# Mutating a minibinder against a plant complex I intermediate-associated protein 30 domain

Target sequence: MQFDGFIDLEAYDTIALRIKGDGRCYISTIYTENWVNSPGQMEDNSWQSFVFVPKDNWYIAKIPLDHYLPTWRGNVIEAKLEMNPSRILGMSLSVNADGGVPGANSGPGDFKLEIDWIKALRTQ

Starting binder, 65 residues: MLVELPKGAKAFVERDEEDGKEYLYITKKDEEGNKYIFRFRKENFKGPLIINASPYEIMFKFEKQ

The predicted pose of the binder on its target:
């Protein structure tokens, strides 16, 4: 018997990543179950935030859960939605070739990302 | 841990000679020929975890046994 699980991060408020890479900005995505008030959608809810990955230096990026914005098919949804941290299905890191934040490398080319760990924190 | 790879991607474990630690590497190319090198400290990514790789994304899904 095999099935996807979830994690409950209700006791936490921040995702931390220890990362090293290519100086580009990546997109951190958290996937949660579809909201009960969105029946019939075939896609899980997604929540996204930029994360800068320094070139050749280990860095701990800390992303407050409330900084993740609700997205659908790659676009930020303007509705006032809050992520439910109690049923997180997974997370991802995506390449963002078009910059994202000031000072980040951008444009086409090779990509390199090293991840030591990903943790949930309670900072407050 | 399970690693799901798209066609053309490779995954392997190597020990880094400088720090002595084992890493899981996932390498792949996109449609335009850009190379992606992802590596993860192996001891920190274990247990009921599925790693899914696509051309532009590394996804971590949680699995319960």
């Amino acid at each position: 018997m095999q099935f996807d699980g979830f994690i409950d991060l209700e006791a936490y408020d921040t995702i931390a990543l220890r990362i090293k890479g290519d100086g580009r900005c990546y997109i951190s995505t958290i996937y949660t179950e579809n909201w009960v008030n969105s029946p019939g959608q075939m896609e899980d809810n997604s929540w996204q935030s930029f994360v800068f990955v320094p070139k050749d230096n280990w860095y701990i990026a800390k992303i407050p859960l409330d900084h993740y914005l609700p997205t659908w098919r790659g676009n930020v949804i303007e509705a006032k939605l809050e992520m439910n941290p109690s049923r997180i299905l997974g997370m991802s890191l995506s390449v963002n070739a078009d910059g994202g934040v000031p000072g980040a490398n951008s444009g086409p080319g090779d990509f390199k990302l090293e991840i030591d760990w990903i943790k949930a924190l309670r900072t407050q | 841990m399970l690693v799901e790879l798209p066609k053309g991607a490779k995954a392997f474990v190597e020990r880094d000679e400088e720090d002595g630690k084992e890493y899981l590497y996932i390498t792949k190319k996109d449609e335009e020929g850009n190379k992606y090198i992802f590596r993860f400290r192996k001891e920190n990514f274990k247990g009921p975890l599925i790693i899914n790789a696509s051309p532009y994304e590394i996804m971590f899904k949680f699995e319960k046994q």

The target is a flowering-plant protein containing an NADH:ubiquinone oxidoreductase intermediate-associated protein 30 domain. The site centres on two of its strands, L89 to S94 and F111 to A120, together with neighbouring loops and the N-terminal segment.

The starting binder meets the site through main-chain hydrogen bonds. Its strand 3 pairs with target F111, L113 and I115, while its strand 5 and the flanking loops pair with target L89, M91, L93 and V95. All structures and binding verdicts here come from computation, and none from experiment. Each step applies one mutation to the incumbent, the best design so far, and is judged against it.

## 1. Y56F

Y56F ranks far higher than the starting design. Binder position 56, in the loop leading into strand 5, keeps its main-chain hydrogen bond to target V95, and the phenylalanine now also rests against that valine. Binder F38 gains contact with V95 too, and binder F60 with target L93. Meanwhile, binder N34 loses its hydrogen bond to target G109, and binder E57 stops packing against target S92.

Removing the hydroxyl probably lets the ring settle into a nonpolar cluster around V95. The variant becomes the incumbent.

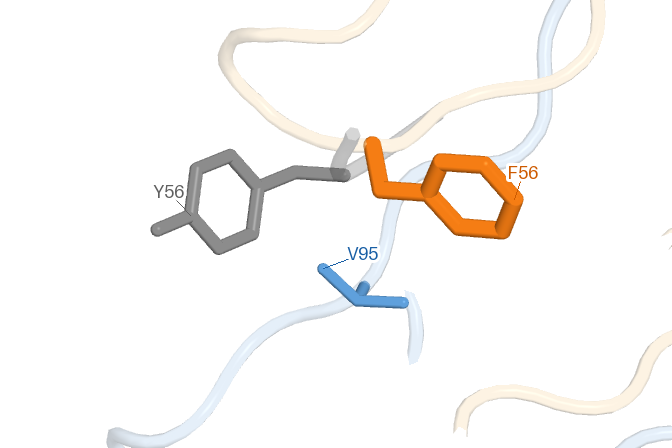
Y56F beside target V95, with the old side chain in gray, the new one in orange and the target in blue. These views use one predicted model apiece and draw its polar contacts as dashes; the discussion ignores those that don't recur across predictions.

## 2. R39H

R39H is a much poorer predicted binder. In strand 3, binder R39 lies along target E114 and forms a salt bridge with it, while its main chain pairs with target L113 and I115. The histidine variant cannot be placed reliably on the target. Histidine is shorter and mostly uncharged at neutral pH, so it is unlikely to replace the salt bridge. R39 stays.

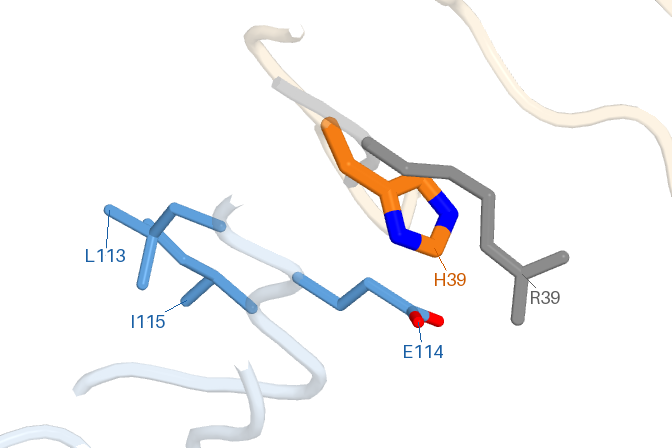
R39H laid onto the earlier design's pose, with target L113, E114 and I115.

## 3. I37E

I37E ranks far lower. Binder position 37, also in strand 3, retains its main-chain bonds to target F111 and L113, but binder F38 and F56 both lose contact with target V95. Glutamate is charged and favors strands less than isoleucine does, which may unsettle the nearby packing, although the contacts do not show how. The mutation is dropped.

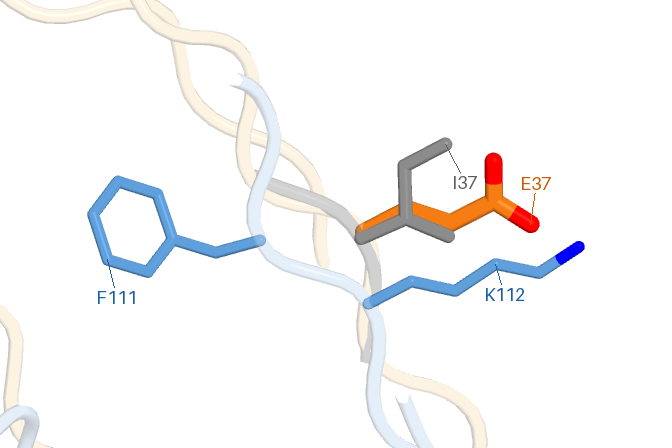
I37E with target F111 and K112.

## 4. Q65Y

Q65Y is predicted to be very harmful. The binder's last residue, Q65, hydrogen-bonds through its main chain to target Y12 and A120 and sits against target L121. With tyrosine there, the modelled complex becomes uncertain. A rigid ring may fit this spot less well than a flexible amide, and the incumbent keeps Q65.

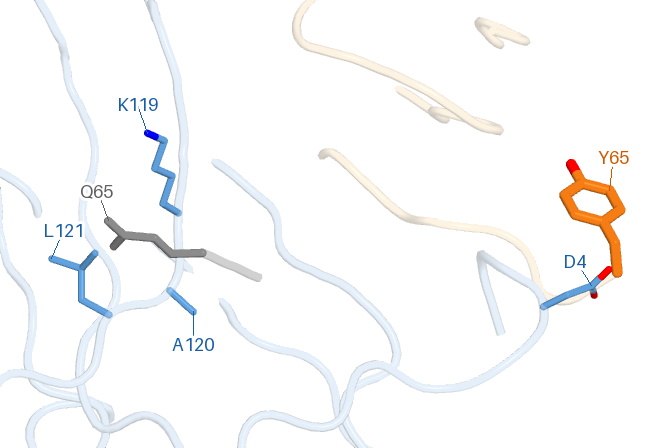
Q65Y superimposed on the earlier design's pose, with target D4, K119, A120 and L121.

## 5. E63F

E63F also ranks far below the incumbent. Binder E63, in the C-terminal loop, only grazes target I118, K119 and A120, yet the phenylalanine variant has no dependable binding position. Such light contacts do not explain so large a drop. E63 is retained.

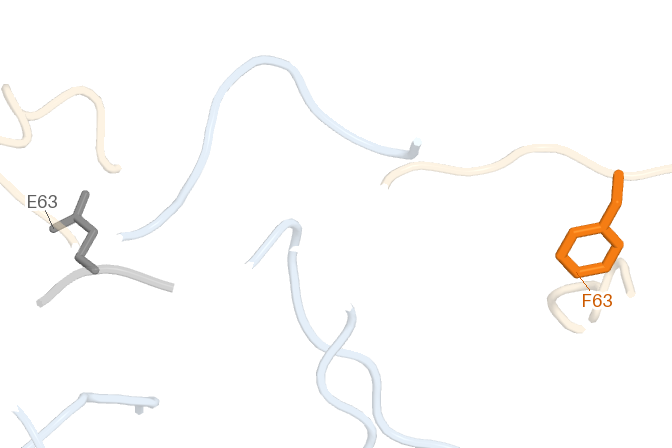
E63F laid onto the earlier design's pose, with no target residue close enough to be drawn.

## 6. I58Y

With I58Y, the design is a far poorer predicted binder. Binder I58 belongs to strand 5 and pairs with target L93 through its main chain. After the swap, no trustworthy arrangement of the two proteins emerges. Tyrosine can make the same backbone bond in principle, so the cause may be its bulk disturbing the strand. The incumbent is unchanged.

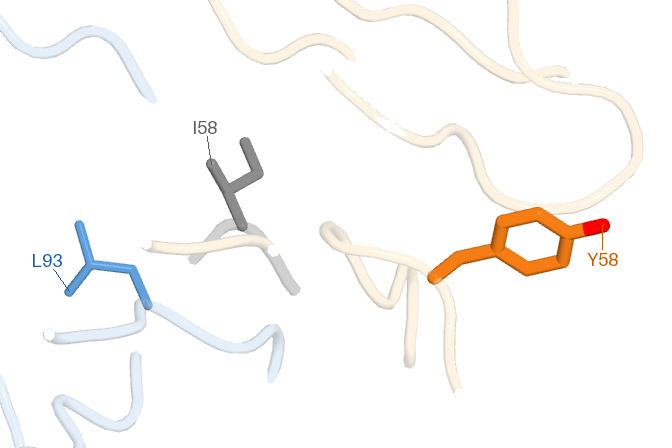
R-group change I58Y shown on the earlier design's pose, next to target L93.

## 7. R39I

R39I ranks much lower and leaves the binder's placement in doubt. Isoleucine suits a strand well, but it has neither the reach nor the charge that binder R39 offers target E114. Strand preference alone does not appear to be enough here, and the mutation is set aside.

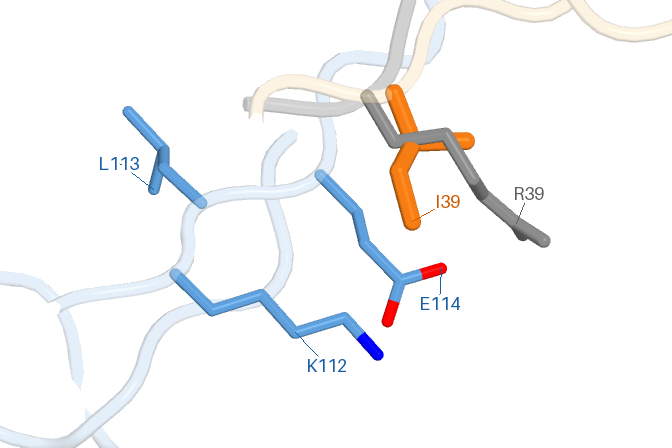
R39I with target K112, L113 and E114.

## 8. E57L

The prediction marks E57L as strongly harmful. In the incumbent, binder E57 in strand 5 hydrogen-bonds to target S92 and S94 and lies against S94. The leucine variant yields no reliable complex. Leucine's side chain cannot accept hydrogen bonds, so it would probably cover the serine hydroxyls without satisfying them. E57 stays.

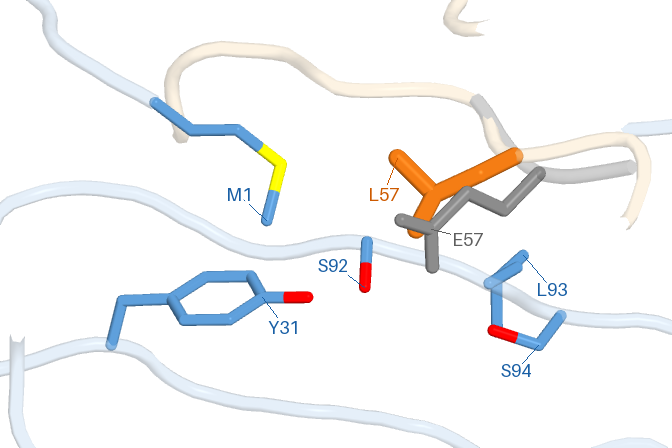
E57L with target M1, Y31, S92, L93 and S94.

## 9. R39L

R39L falls far down the ranking, again without a credible docked structure. Leucine could mimic the nonpolar stem of binder R39, but not the charged tip that meets target E114. This suggests that hydrophobic contact cannot stand in for the ion pair. The arginine is kept.

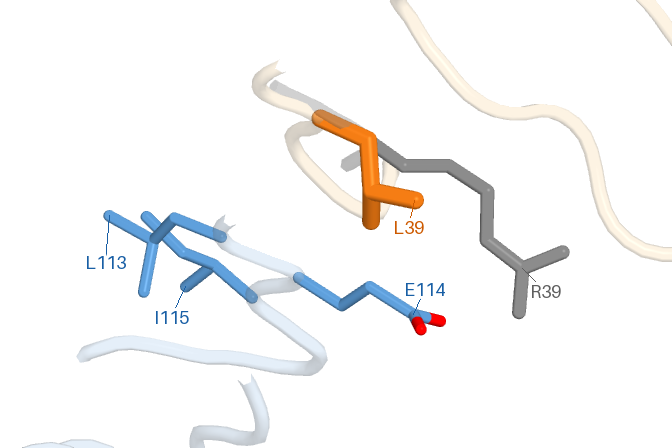
R39L overlaid on the earlier design's pose, with target L113, E114 and I115.

## 10. P48V

P48V gives a much poorer predicted binder. Binder P48 sits in a loop and touches the ring of target F3, and with valine the binding mode is no longer well defined. Both residues are small and nonpolar, so the difference may lie in proline's hold on the shape of the loop. P48 remains.

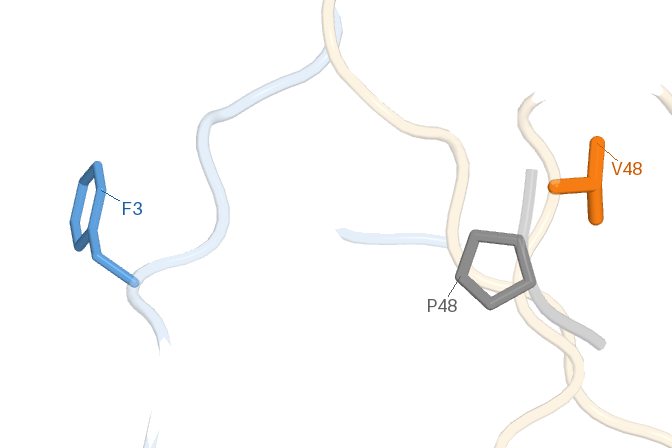
P48V beside target F3.

## 11. R39S

R39S ranks far lower, and its position on the target is unresolved. Serine is polar, but it is neutral and too short to reproduce the contact between binder R39 and target E114. Histidine, isoleucine, leucine and serine all lack a long, positively charged side chain, the likeliest reason they fare alike. The incumbent stands.

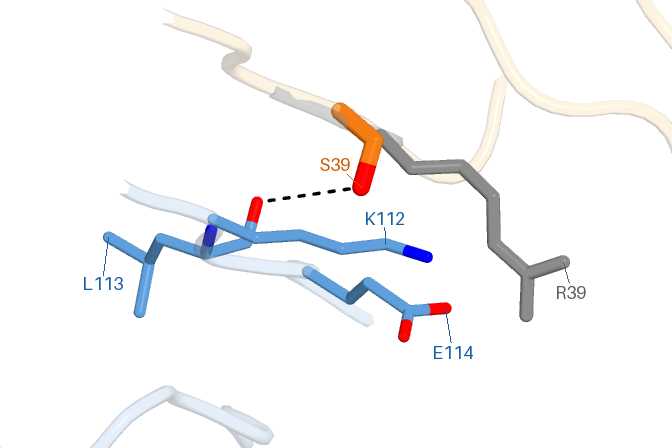
R39S with target K112, L113 and E114.

## 12. I37M

I37M is predicted to be harmless, ranking about level with the incumbent. Like isoleucine, methionine at binder position 37 bonds to target F111 and L113 through its main chain. Set beside I37E, this suggests that the position tolerates a different nonpolar shape better than a negative charge. With no clear gain, I37 is kept.

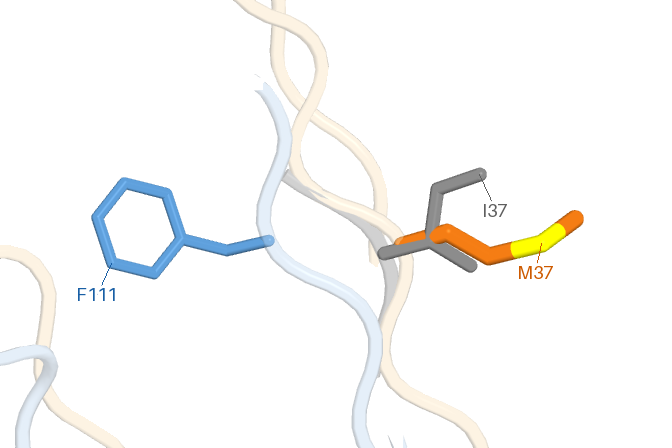
I37M beside target F111.

## 13. F45Y

F45Y is predicted to do considerable harm. Binder F45, in the loop after strand 3, nestles against target I115, W117 and I118, whereas the tyrosine variant finds no convincing fit. The added hydroxyl may crowd this nonpolar patch or be buried without a partner, a reading consistent with the result of Y56F. F45 stays.

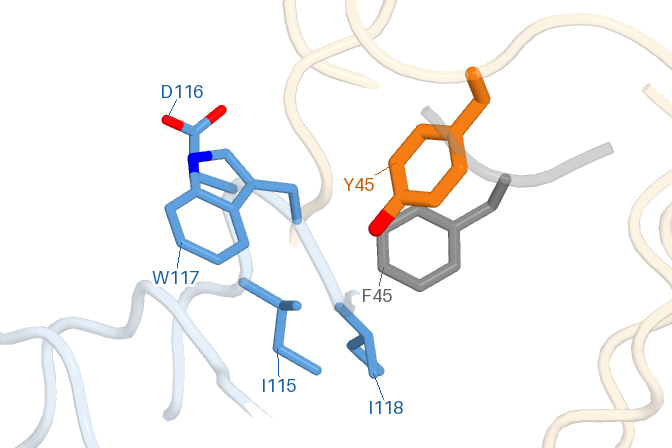
F45Y with target I115, D116, W117 and I118.

## 14. R41K

R41K ranks much lower despite preserving the charge. Binder R41, in strand 3, pairs with the main chain of target I115, lies against target D116 and forms a salt bridge with it. With lysine, the complex is not predicted with any certainty. Arginine's flat guanidinium can engage both oxygens of a carboxylate, a geometry lysine probably cannot match here. R41 is retained.

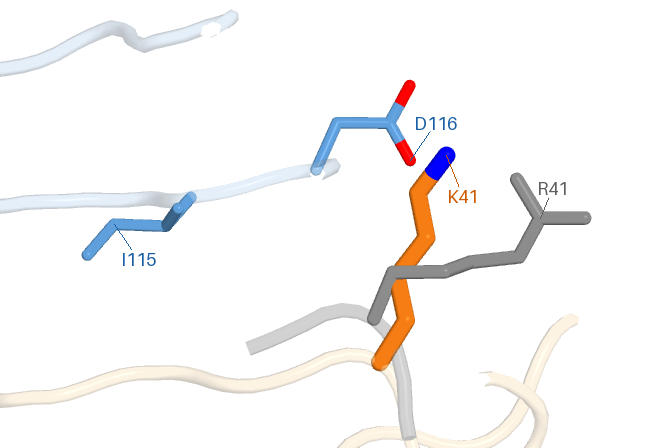
R41K laid onto the earlier design's pose, with target I115 and D116.

## 15. E4I

E4I is a better predicted binder. Binder E4, in the N-terminal loop, makes no consistent contact with the target, and the isoleucine just brushes target Q2. That touch hardly explains the gain. Removing a negative charge near an acidic target could contribute, as could a change in the binder's own packing. E4I joins Y56F in the incumbent.

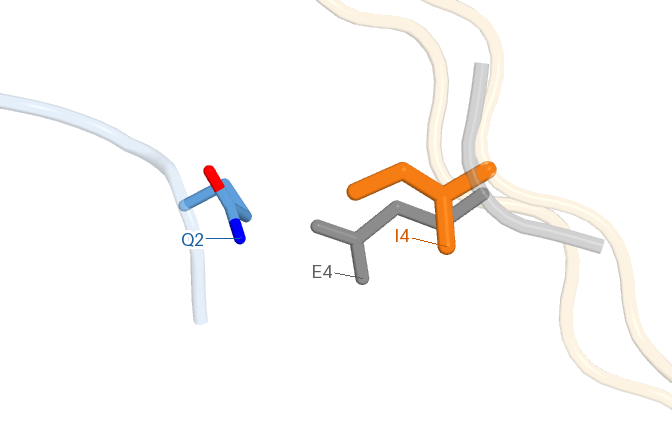
E4I beside target Q2.

## 16. F40I

F40I ranks higher than the incumbent. Binder position 40 lies in strand 3 between the two arginines, and both the old and new side chains contact target I115. The contacts therefore do not account for the improvement. The smaller, beta-branched isoleucine may fit more snugly or steady the strand. The mutation is carried forward.

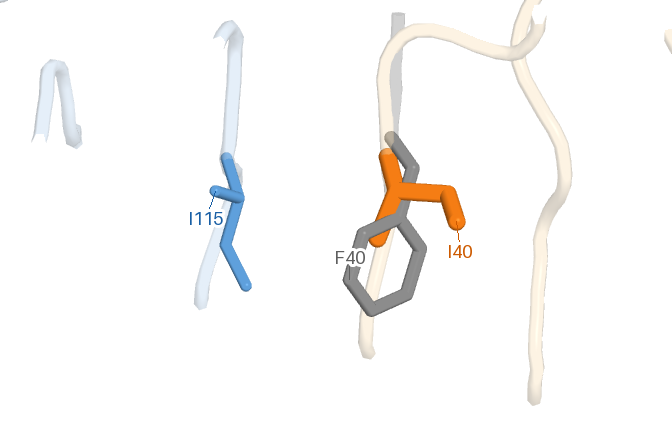
F40I against target I115.

## The final design

The best design is E4I/F40I/Y56F. It ranks far above the start, and its interface is predicted with confidence.

Final sequence: MLVILPKGAKAFVERDEEDGKEYLYITKKDEEGNKYIFRIRKENFKGPLIINASPFEIMFKFEKQ

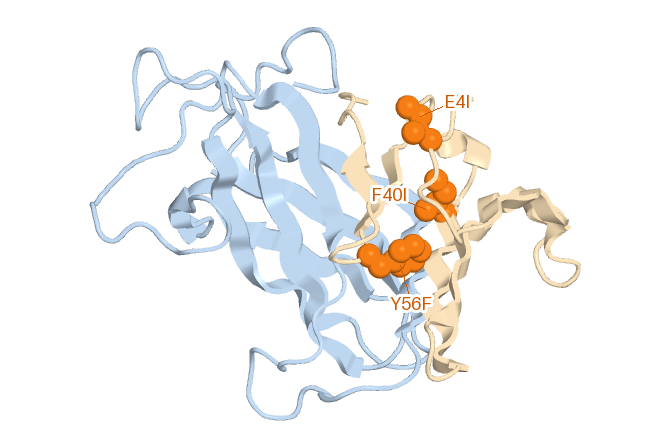
The whole final complex, with the target in pale blue, the binder in pale orange and the side chains that differ from the start as orange spheres.

## What this target wants from a binder

The predictions favor a binder that pairs with both target strands. Binder positions 35, 37, 39 and 41 bond to the main chain of target F111, L113 and I115, and positions 56, 58 and 60 to that of V95, L93 and M91. Isoleucine suits 37 and 58. Methionine is tolerated at 37, while glutamate at 37 and tyrosine at 58 are disfavored.

The favored polar contacts are specific: binder R39 facing target E114, R41 facing D116, and E57 facing S94. Avoid short neutral side chains at 39, lysine at 41 and leucine at 57.

On the nonpolar patches, the predictions prefer phenylalanine to tyrosine at binder 56, against target V95, and at binder 45, against I115 and I118. Isoleucine is preferred to phenylalanine at 40, and to glutamate at the peripheral position 4. Binder Y36, F38, F60 and F62 add further packing, though they are never mutated here.

At the margins, the predictions favor keeping binder P48 against target F3 and avoiding the aromatic swaps tried at 63 and 65, since even a position with little direct contact can weigh heavily on the modelled binding.